# Antibody Fv variants against the thioesterase THEM4

A phenylalanine on a strand offers an aromatic surface at a site rich in charged and polar side chains. It belongs to the target, acyl-coenzyme A thioesterase THEM4 from Synergistales. All structures and binding outcomes here were predicted by computer, and none came from an assay.

Target sequence: MSLVKLQGTPSCLVCGNENNNPRSLGLNIFWDNESRCTSISFIPDESWCGYEGIVHGGLLAAIIDDAMAWSIKASDDDIYVTGKLTISFRRAVRSGEKYVAQGFLERKEGRRAYTSAVIKDEEGNTCVEGEAVFIRAK

Starting Fv: VH: QVQLVQSGAEVKKPGASVKVSCKAFGYTKTIYAIHWVRQAPGQGLEWVGWISGKSGRTNYAQKFQGRVTMTRDTSISTAYMELSRLRSDDTAVYYCARNKRGQAALEIWGQGTMVTVSS VL: DIQMTQSPSSVSASVGDRVTIACRASESVLHDVNWYQQRPGKAPQLLIYAMKALDSGVPSRFSGSGSGTDFTLTINSLQPEDFATYYCQQDFKTPITFGGGTKLEIK

The two are predicted to dock like this:
Amino acid sequence: MSLVKLQGTPSCLVCGNENNNPRSLGLNIFWDNESRCTSISFIPDESWCGYEGIVHGGLLAAIIDDAMAWSIKASDDDIYVTGKLTISFRRAVRSGEKYVAQGFLERKEGRRAYTSAVIKDEEGNTCVEGEAVFIRAK
Amino acid sequence: QVQLVQSGAEVKKPGASVKVSCKAFGYTKTIYAIHWVRQAPGQGLEWVGWISGKSGRTNYAQKFQGRVTMTRDTSISTAYMELSRLRSDDTAVYYCARNKRGQAALEIWGQGTMVTVSS
Amino acid sequence: DIQMTQSPSSVSASVGDRVTIACRASESVLHDVNWYQQRPGKAPQLLIYAMKALDSGVPSRFSGSGSGTDFTLTINSLQPEDFATYYCQQDFKTPITFGGGTKLEIK
């Protein structure tokens, strides 16, 4: 068995729970030991949208930021915060359709962790690409 | 309390159409999709398709494409499934179901509507 | 289409037994498997979503596990109310597909 469910951060907008954050998306995050990445399966609802039926890009940014952060935490218990996030939007992400976000730790250099992420549709097409530099807070 | 209430049983002849309704109670937001799942007597569950909450976008299983139409009336919180050109192997209980927030898992189910197609 | 194959098709067990139901996907569905309980004459009820997460109000004696193609529902102390048919379901890609079901009969 290579898939491990991660606990999440109770107050997080992305992976929190209703008792600690009623605005949380409540998404479940897994760590895949074989592919060495995080994954989040989700179906956006219409409250996630900016334009009708189209998910707000800022919310997609929050999702991949969380996936990337947990890819670090899977092997490093130190606290990291987002220093820089770069995102490319390739295809619209639509409410009511299924997507998977994946986060990858690429490397660490001193207090910096370099990460990447994608969001794919059910056909495997890349809808969102991202990369980030996280900074160890202590 | 969230509840889905479906229209009553229908008996139809082959070649006819049927329209099943699914009215939502206990929530006022149209952010959830409604899925339709059928179950022939003594058989398993078969997904027919879904209709999105507000936008009315649809996704149908290929098997039903061209015969099924899903619609909604948000003013009365009701979704509909219409199946045309009925045949005897369409005899089944038709369920509507609402997904769990952020998931495709079907959390809330209607009581089911029996549709019988007989000559 | 992704086929979900359940086994066994039926099982007889006694109250207090541990019961395991298997579900195999024809291709990887990641962790996107749900489990439903259906009592005779009733609509299905969600038990487990995202492979392992218990739906609200579901007893902890139910658990799920899996590995992308092979999934298991376990009941760790069978109760009289657990007499039902159980379905797995993938939601990784459309069309959404269900397993053929496992009927659990109490001896």
């Amino acid at each position: 068995m290579s898939l491990v469910k991660l606990q999440g951060t109770p107050s997080c907008l992305v992976c929190g729970n209703e008792n600690n954050n009623p605005r949380s998306l409540g998404l479940n995050i897994f760590w895949d030991n074989e592919s060495r990445c995080t994954s989040i399966s989700f179906i956006p609802d219409e409250s996630w949208c900016g334009y009708e039926g189209i998910v707000h890009g800022g919310l997609l940014a929050a999702i991949i930021d969380d996936a990337m952060a947990w890819s670090i935490k899977a092997s490093d218990d130190d606290i990291y915060v987002t220093g820089k996030l770069t995102i490319s939007f390739r295809r619209a992400v639509r409410s009511g359709e299924k997507y998977v976000a994946q986060g990858f730790l690429e490397r660490k250099e001193g207090r910096r962790a370099y990460t990447s992420a994608v969001i794919k549709d059910e056909e495997g097409n890349t809808c969102v690409e991202g990369e980030a530099v996280f900074i160890r807070a202590k | 309390q969230v509840q889905l209430v479906q229209s009553g049983a229908e008996v139809k002849k082959p070649g006819a159409s049927v329209k099943v309704s699914c009215k939502a109670f206990g929530y006022t937001k149209t952010i959830y999709a409604i899925h339709w799942v059928r179950q022939a007597p003594g058989q398993g569950l078969e997904w027919v398709g879904w209709i999105s909450g507000k936008s009315g976008r649809t996704n149908y299983a290929q098997k039903f494409q061209g015969r099924v139409t899903m619609t909604r009336d948000t003013s009365i919180s009701t979704a509909y499934m219409e199946l045309s050109r009925l045949r005897s192997d369409d005899t089944a209980v038709y369920y509507c179901a609402r997904n769990k927030r952020g998931q495709a898992a079907l959390e809330i189910w209607g009581q089911g509507t029996m549709v019988t197609v007989s000559s | 289409d992704i086929q979900m194959t359940q086994s066994p098709s039926s099982v007889s067990a006694s109250v207090g037994d541990r019961v395991t139901i298997a579900c195999r996907a024809s291709e990887s569905v990641l962790h996107d498997v749900n489990w439903y309980q259906q009592r005779p004459g009733k609509a299905p009820q969600l038990l487990i979503y995202a492979m392992k997460a218990l739906d609200s109000g579901v007893p902890s004696r139910f658990s799920g596990s899996g590995s992308g193609t092979d999934f298991t529902l376990t009941i760790n102390s069978l109760q009289p109310e657990d007499f039902a048919t159980y379905y797995c379901q993938q939601d990784f890609k459309t069309p959404i597909t269900f397993g053929g079901g496992t009927k659990l009969e109490i001896k």

Binder residues are marked heavy or light and numbered sequentially along each chain. Each design was made from the baseline, the best design up to that point, and compared with it.

## Light CDR-L1 and CDR-L2

The first design carried light H31->W, in CDR-L1. The starting Fv could not be placed reliably on the target, so the histidine had no assignable partners. The design scored below the baseline. Its placement was also uncertain, leaving no contacts to explain the result.

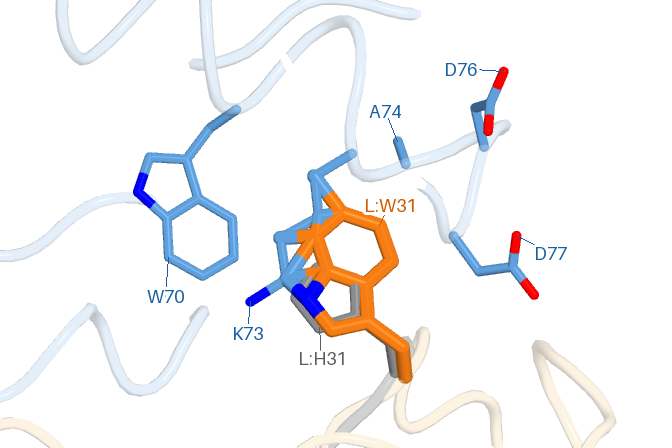
Light H31->W near target W70, K73 and D77, with the old binder laid onto the new pose, the old side chain gray, the new one orange and target residues blue. Throughout, dashed lines are the polar contacts of just the one model drawn; some don't hold up in repeat predictions, and the text doesn't count them.

Light H31->N put a small amide at the same position, again with no known contacts to start from. It was a poorer predicted binder, and its position on the target remained unresolved. The histidine stayed.

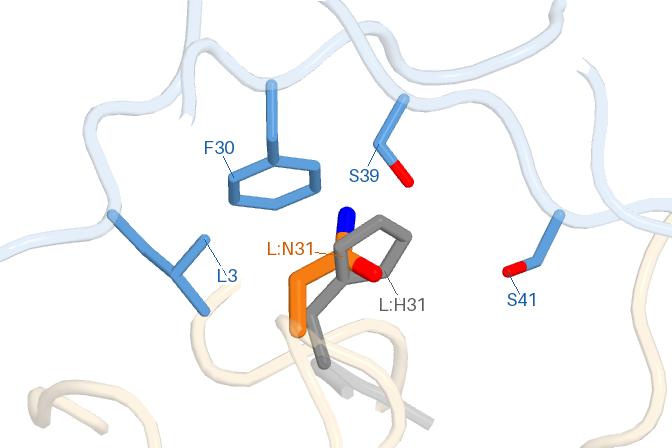
Light H31->N with target L3, F30, S39 and S41.

Next came light L30->P, at a neighboring leucine whose partners were equally unknown. This design was inferior by the score. Proline restricts the backbone and may have distorted the loop, but there was no dependable complex to check that against.

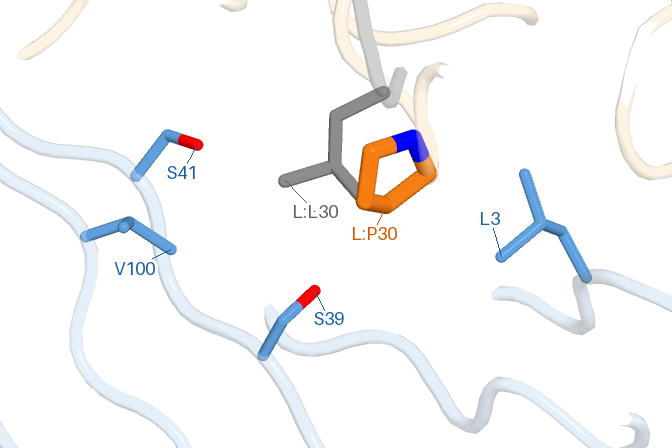
Light L30->P with target L3, S39, S41 and V100.

In CDR-L2, light A53->I replaced an alanine that likewise had no assignable contacts. The design scored above the baseline and took its place. The Fv now had a credible position, with the isoleucine resting against target strand residues K5 and N28. The larger side chain probably reached surface that a methyl group could not, such as the hydrocarbon stem of the lysine.

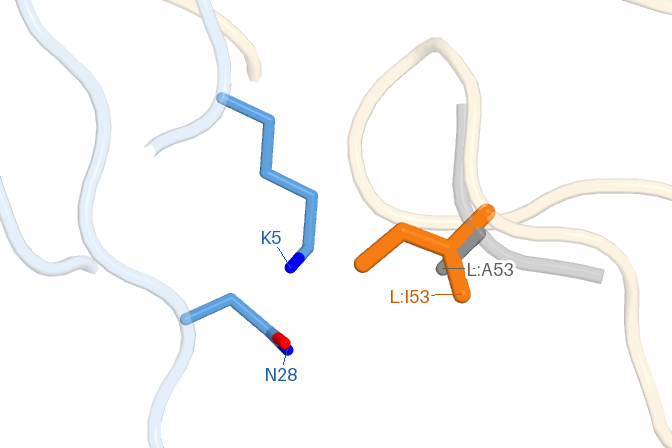
Light A53->I with target K5 and N28.

## Heavy CDR-H1 and light CDR-L3

Heavy I31->V shortened a CDR-H1 residue that lay against target D45. The score was essentially unchanged, and the isoleucine was kept. Valine only grazed target E46, which suggested that the packing against D45 had contributed little.

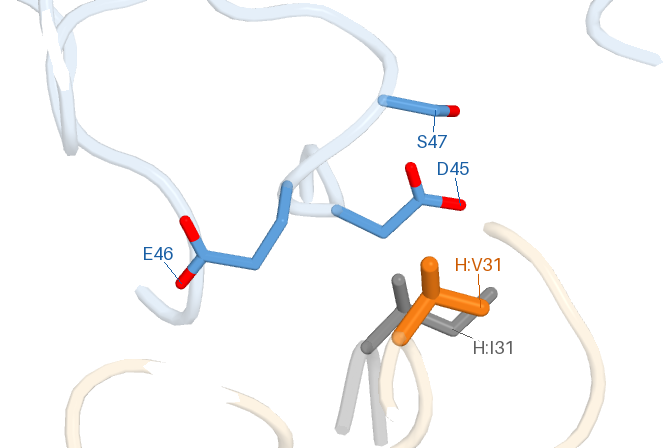
Heavy I31->V with target D45, E46 and S47.

Heavy T30->Y enlarged a residue in marginal contact with target E46. The design came out level with the baseline and was not carried forward. Despite its size, the tyrosine merely brushed target S47, as might be expected at the rim of an interface.

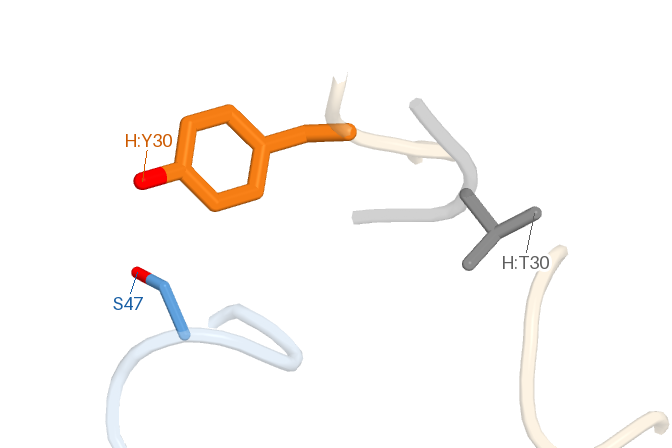
Heavy T30->Y near target S47, with the old binder laid onto the new pose.

Light D91->N neutralized a CDR-L3 aspartate that held target K98 through a salt bridge and a backbone hydrogen bond. Predicted binding stayed about the same, so the aspartate remained. Asparagine lost the salt bridge but kept the hydrogen bond, and the backbone of light F92 gained one to the same lysine. That new bond may have offset the lost charge pair.

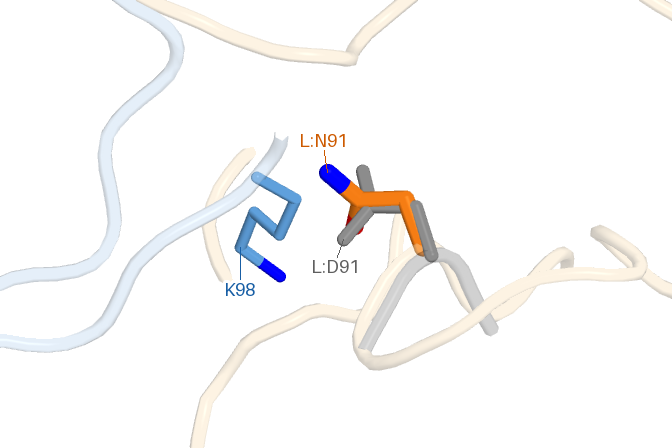
Light D91->N with target K98.

## Heavy CDR-H3

Heavy A104->V added bulk to an alanine nestled against I43, in a target loop. The design scored far below the baseline, and the Fv could no longer be placed with confidence. The likely reason was a space that admitted a methyl group but not a branched side chain.

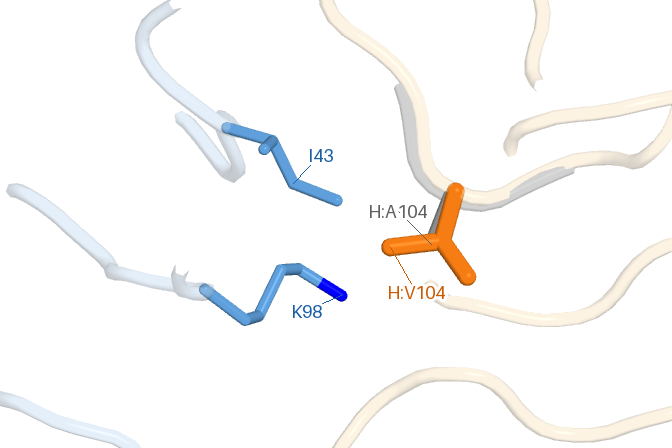
Heavy A104->V with target I43 and K98.

Heavy G102->M + heavy Q103->R altered the preceding positions. The glycine formed a backbone-to-backbone hydrogen bond with target I43, while the glutamine lightly touched target N28 and I43. The modelled interface deteriorated.

Methionine kept the backbone bond and packed against target L27, F42, I43, P44 and W48, and arginine hydrogen-bonded to target N28. Heavy A104, however, lost its packing against target I43. The added bulk may have shifted the loop at a cost that the new contacts did not repay, though neither substitution was tested alone.

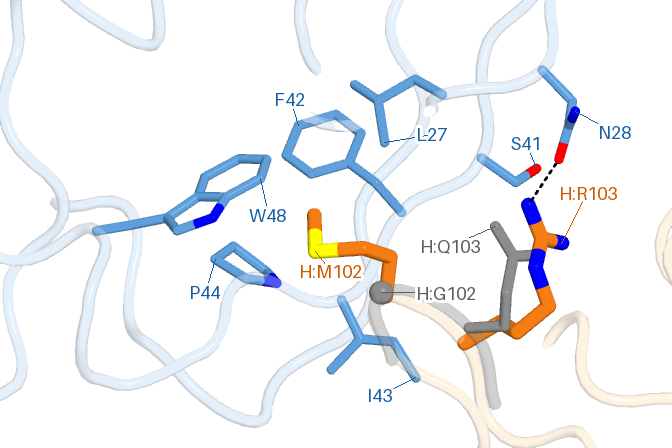
Heavy G102->M + heavy Q103->R with target L27, N28, F42, I43, P44 and W48.

## Light CDR-L2 and heavy CDR-H1

Light M51->A trimmed a methionine that lay across target L3 and F30. The result was a much poorer predicted binder, with no reliable placement on the target. A flexible, nonpolar methionine suits a leucine and an aromatic ring, and alanine was probably too short to cover this hydrophobic patch.

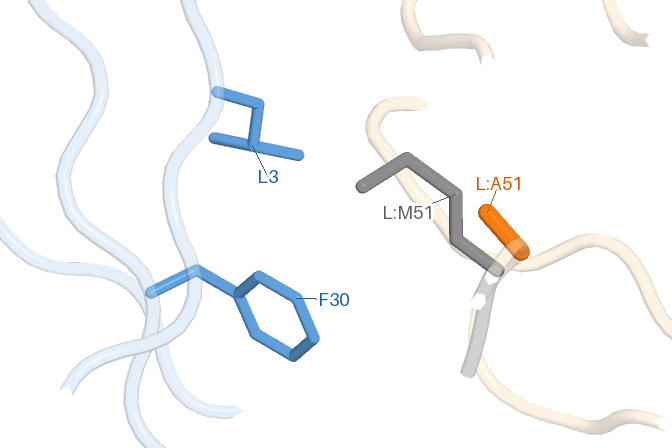
Light M51->A with target L3 and F30.

Heavy I31->L + light K52->V changed both chains. The isoleucine had been in contact with target D45, and the lysine with target F30. The modelled interface improved greatly, and this design became the baseline.

The leucine only skimmed target E46, whereas the valine packed against target K5 as well as F30. Replacing a positive charge near a target lysine with a compact nonpolar group was a plausible source of the gain. Because the substitutions came together, the credit could not be assigned to either.

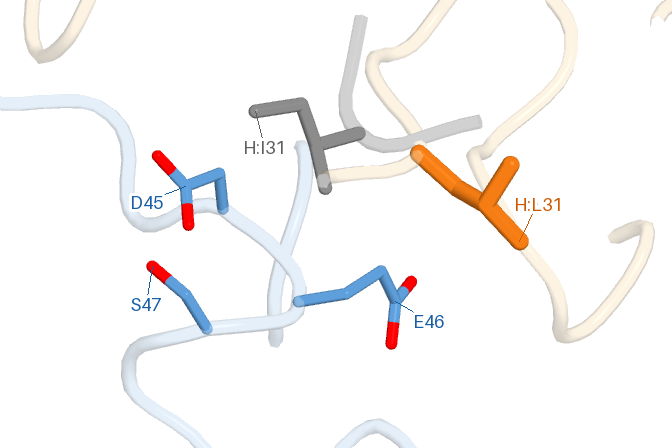
Heavy I31->L with target D45, E46 and S47.

## Heavy CDR-H2

Heavy S52->L replaced a serine that had no consistent contact with the target. The design was superior by the score and was adopted as the baseline. Leucine packed against target E46 and the loop residues S95 and G96, while heavy S55 gained backbone and side-chain hydrogen bonds to E46. The leucine seemed to fill a gap and may have steadied the loop for that polar pairing.

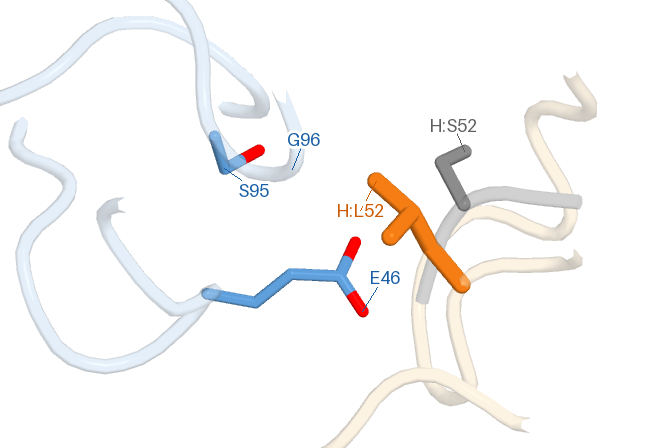
Heavy S52->L with target E46, S95 and G96.

Heavy R57->Y exchanged an arginine that formed a salt bridge with target E97 and a hydrogen bond to the backbone of target S95. It also lay against target R94, close to that residue's like charge. The design scored below the baseline. Tyrosine made only glancing contact with E97, so the arginine's interactions had apparently outweighed any repulsion from R94.

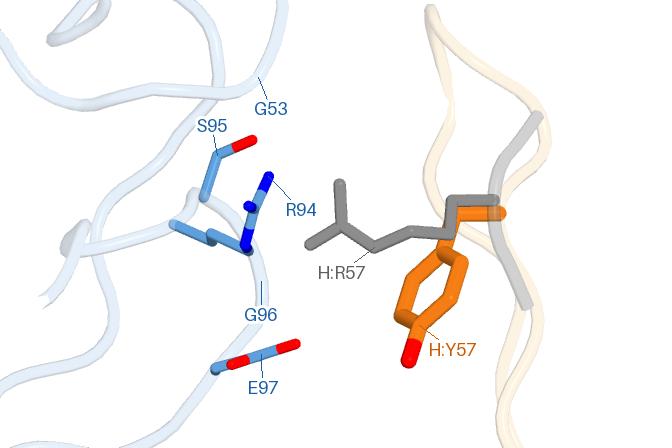
Heavy R57->Y with target R94, S95, G96 and E97.

## Light CDR-L1 and CDR-L2, with heavy CDR-H2

Light H31->M replaced the histidine that, in this baseline, packed against target L3 and F30 and hydrogen-bonded to target S39. The score hardly moved, and the baseline stood. Methionine lay against F30 and S39 without the hydrogen bond. Its adaptable chain may have fitted where tryptophan and asparagine had not, although those were tried in the starting Fv and were not directly comparable.

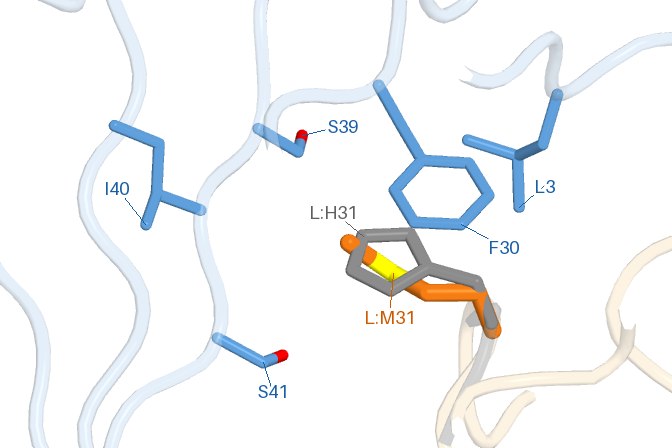
Light H31->M with target L3, F30, S39 and S41.

Light V29->I + light I53->V lengthened one branched side chain and shortened another. The valine had no persistent target contact, and the isoleucine touched target K5 and N28. This was a comparable predicted binder, and neither substitution was retained. Light I29 still found no steady partner, while light V53 kept only the contact with K5. Reaching N28 therefore appeared dispensable, unless the two changes had offset each other.

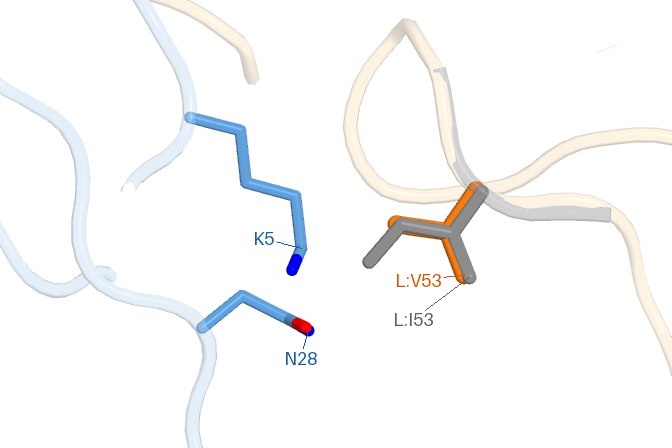
Light I53->V with target K5 and N28.

Heavy S55->G + light M51->H replaced the serine hydrogen-bonded to target E46 and the methionine resting on target F30. The modelled interface deteriorated sharply.

Glycine lost the bonds to E46 and only grazed target E52. Heavy L52 lost its packing against E46, heavy K54 its backbone bond to that residue, and heavy L31 the packing it had by then made against target S47. The new histidine still met F30. Fresh contacts from heavy K54 to target E52, heavy A104 to target I43 and light H31 to target S41 did not compensate. A loosened CDR-H2, a more polar neighbor for F30, or both could have been responsible.

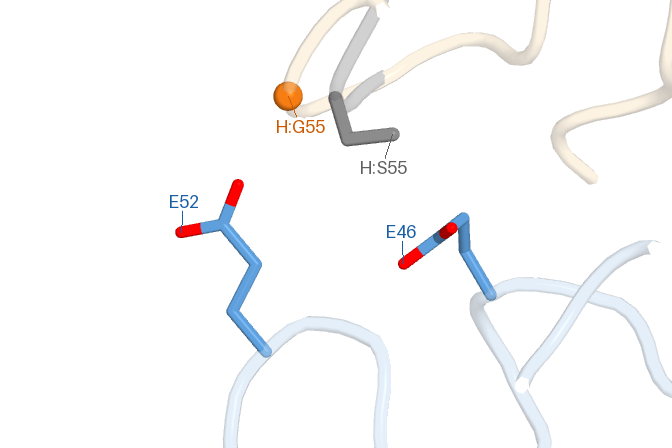
Heavy S55->G with target E46 and E52.

Light L30->F put an aromatic ring in place of a leucine that sat against target V100. By the score, the design was inferior. Phenylalanine touched target S39 as well as V100, and light F92 also reached V100. However, light H31 lost its hydrogen bond to S39, and heavy R57 its packing against target R94. The ring may have nudged the Fv out of position, and leucine seemed a better fit for this loop than either phenylalanine or proline.

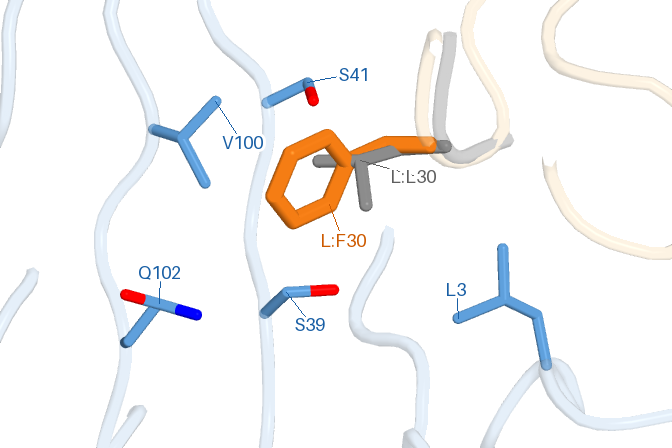
Light L30->F with target L3, S39, S41 and V100.

## The whole interface

The best design was the baseline established by heavy S52->L, which also carried light A53->I and heavy I31->L + light K52->V. It scored far above the starting Fv, and its interface was predicted with confidence.

Final Fv: VH: QVQLVQSGAEVKKPGASVKVSCKAFGYTKTLYAIHWVRQAPGQGLEWVGWILGKSGRTNYAQKFQGRVTMTRDTSISTAYMELSRLRSDDTAVYYCARNKRGQAALEIWGQGTMVTVSS VL: DIQMTQSPSSVSASVGDRVTIACRASESVLHDVNWYQQRPGKAPQLLIYAMVILDSGVPSRFSGSGSGTDFTLTINSLQPEDFATYYCQQDFKTPITFGGGTKLEIK

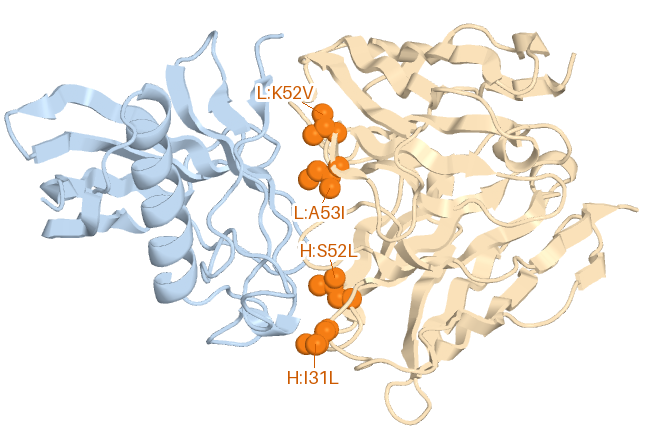
The final complex, with the target pale blue, the binder pale orange and the side chains that differ from the start shown as orange spheres.

Over the target strands bearing K5, N28 and F30, the predictions favored a nonpolar CDR-L2: methionine at light 51, valine at light 52 (tested only alongside leucine at heavy 31), and isoleucine or probably valine at light 53. Nearby, they favored leucine at light 30 against target V100 and accepted histidine or methionine at light 31.

Around target E46 and the loop from R94 to E97, they favored leucine at heavy 52 for packing, a hydrogen-bonding serine at heavy 55 (changed only in a pair) and arginine at heavy 57. CDR-H3 fared best with small residues at heavy 102 and 104, near target I43. Salt bridges from heavy R101 to target D45 and from light D32 to target K98 were present in the final model but went untested.

Heavy 30, heavy 31 and light 91 tolerated the single substitutions tried without gaining from them. The predictions argued against adding bulk beside target I43, shortening light M51, placing proline or phenylalanine at light 30, and giving up the polar contacts of CDR-H2. Extra packing was not favored where it came at the expense of existing contacts.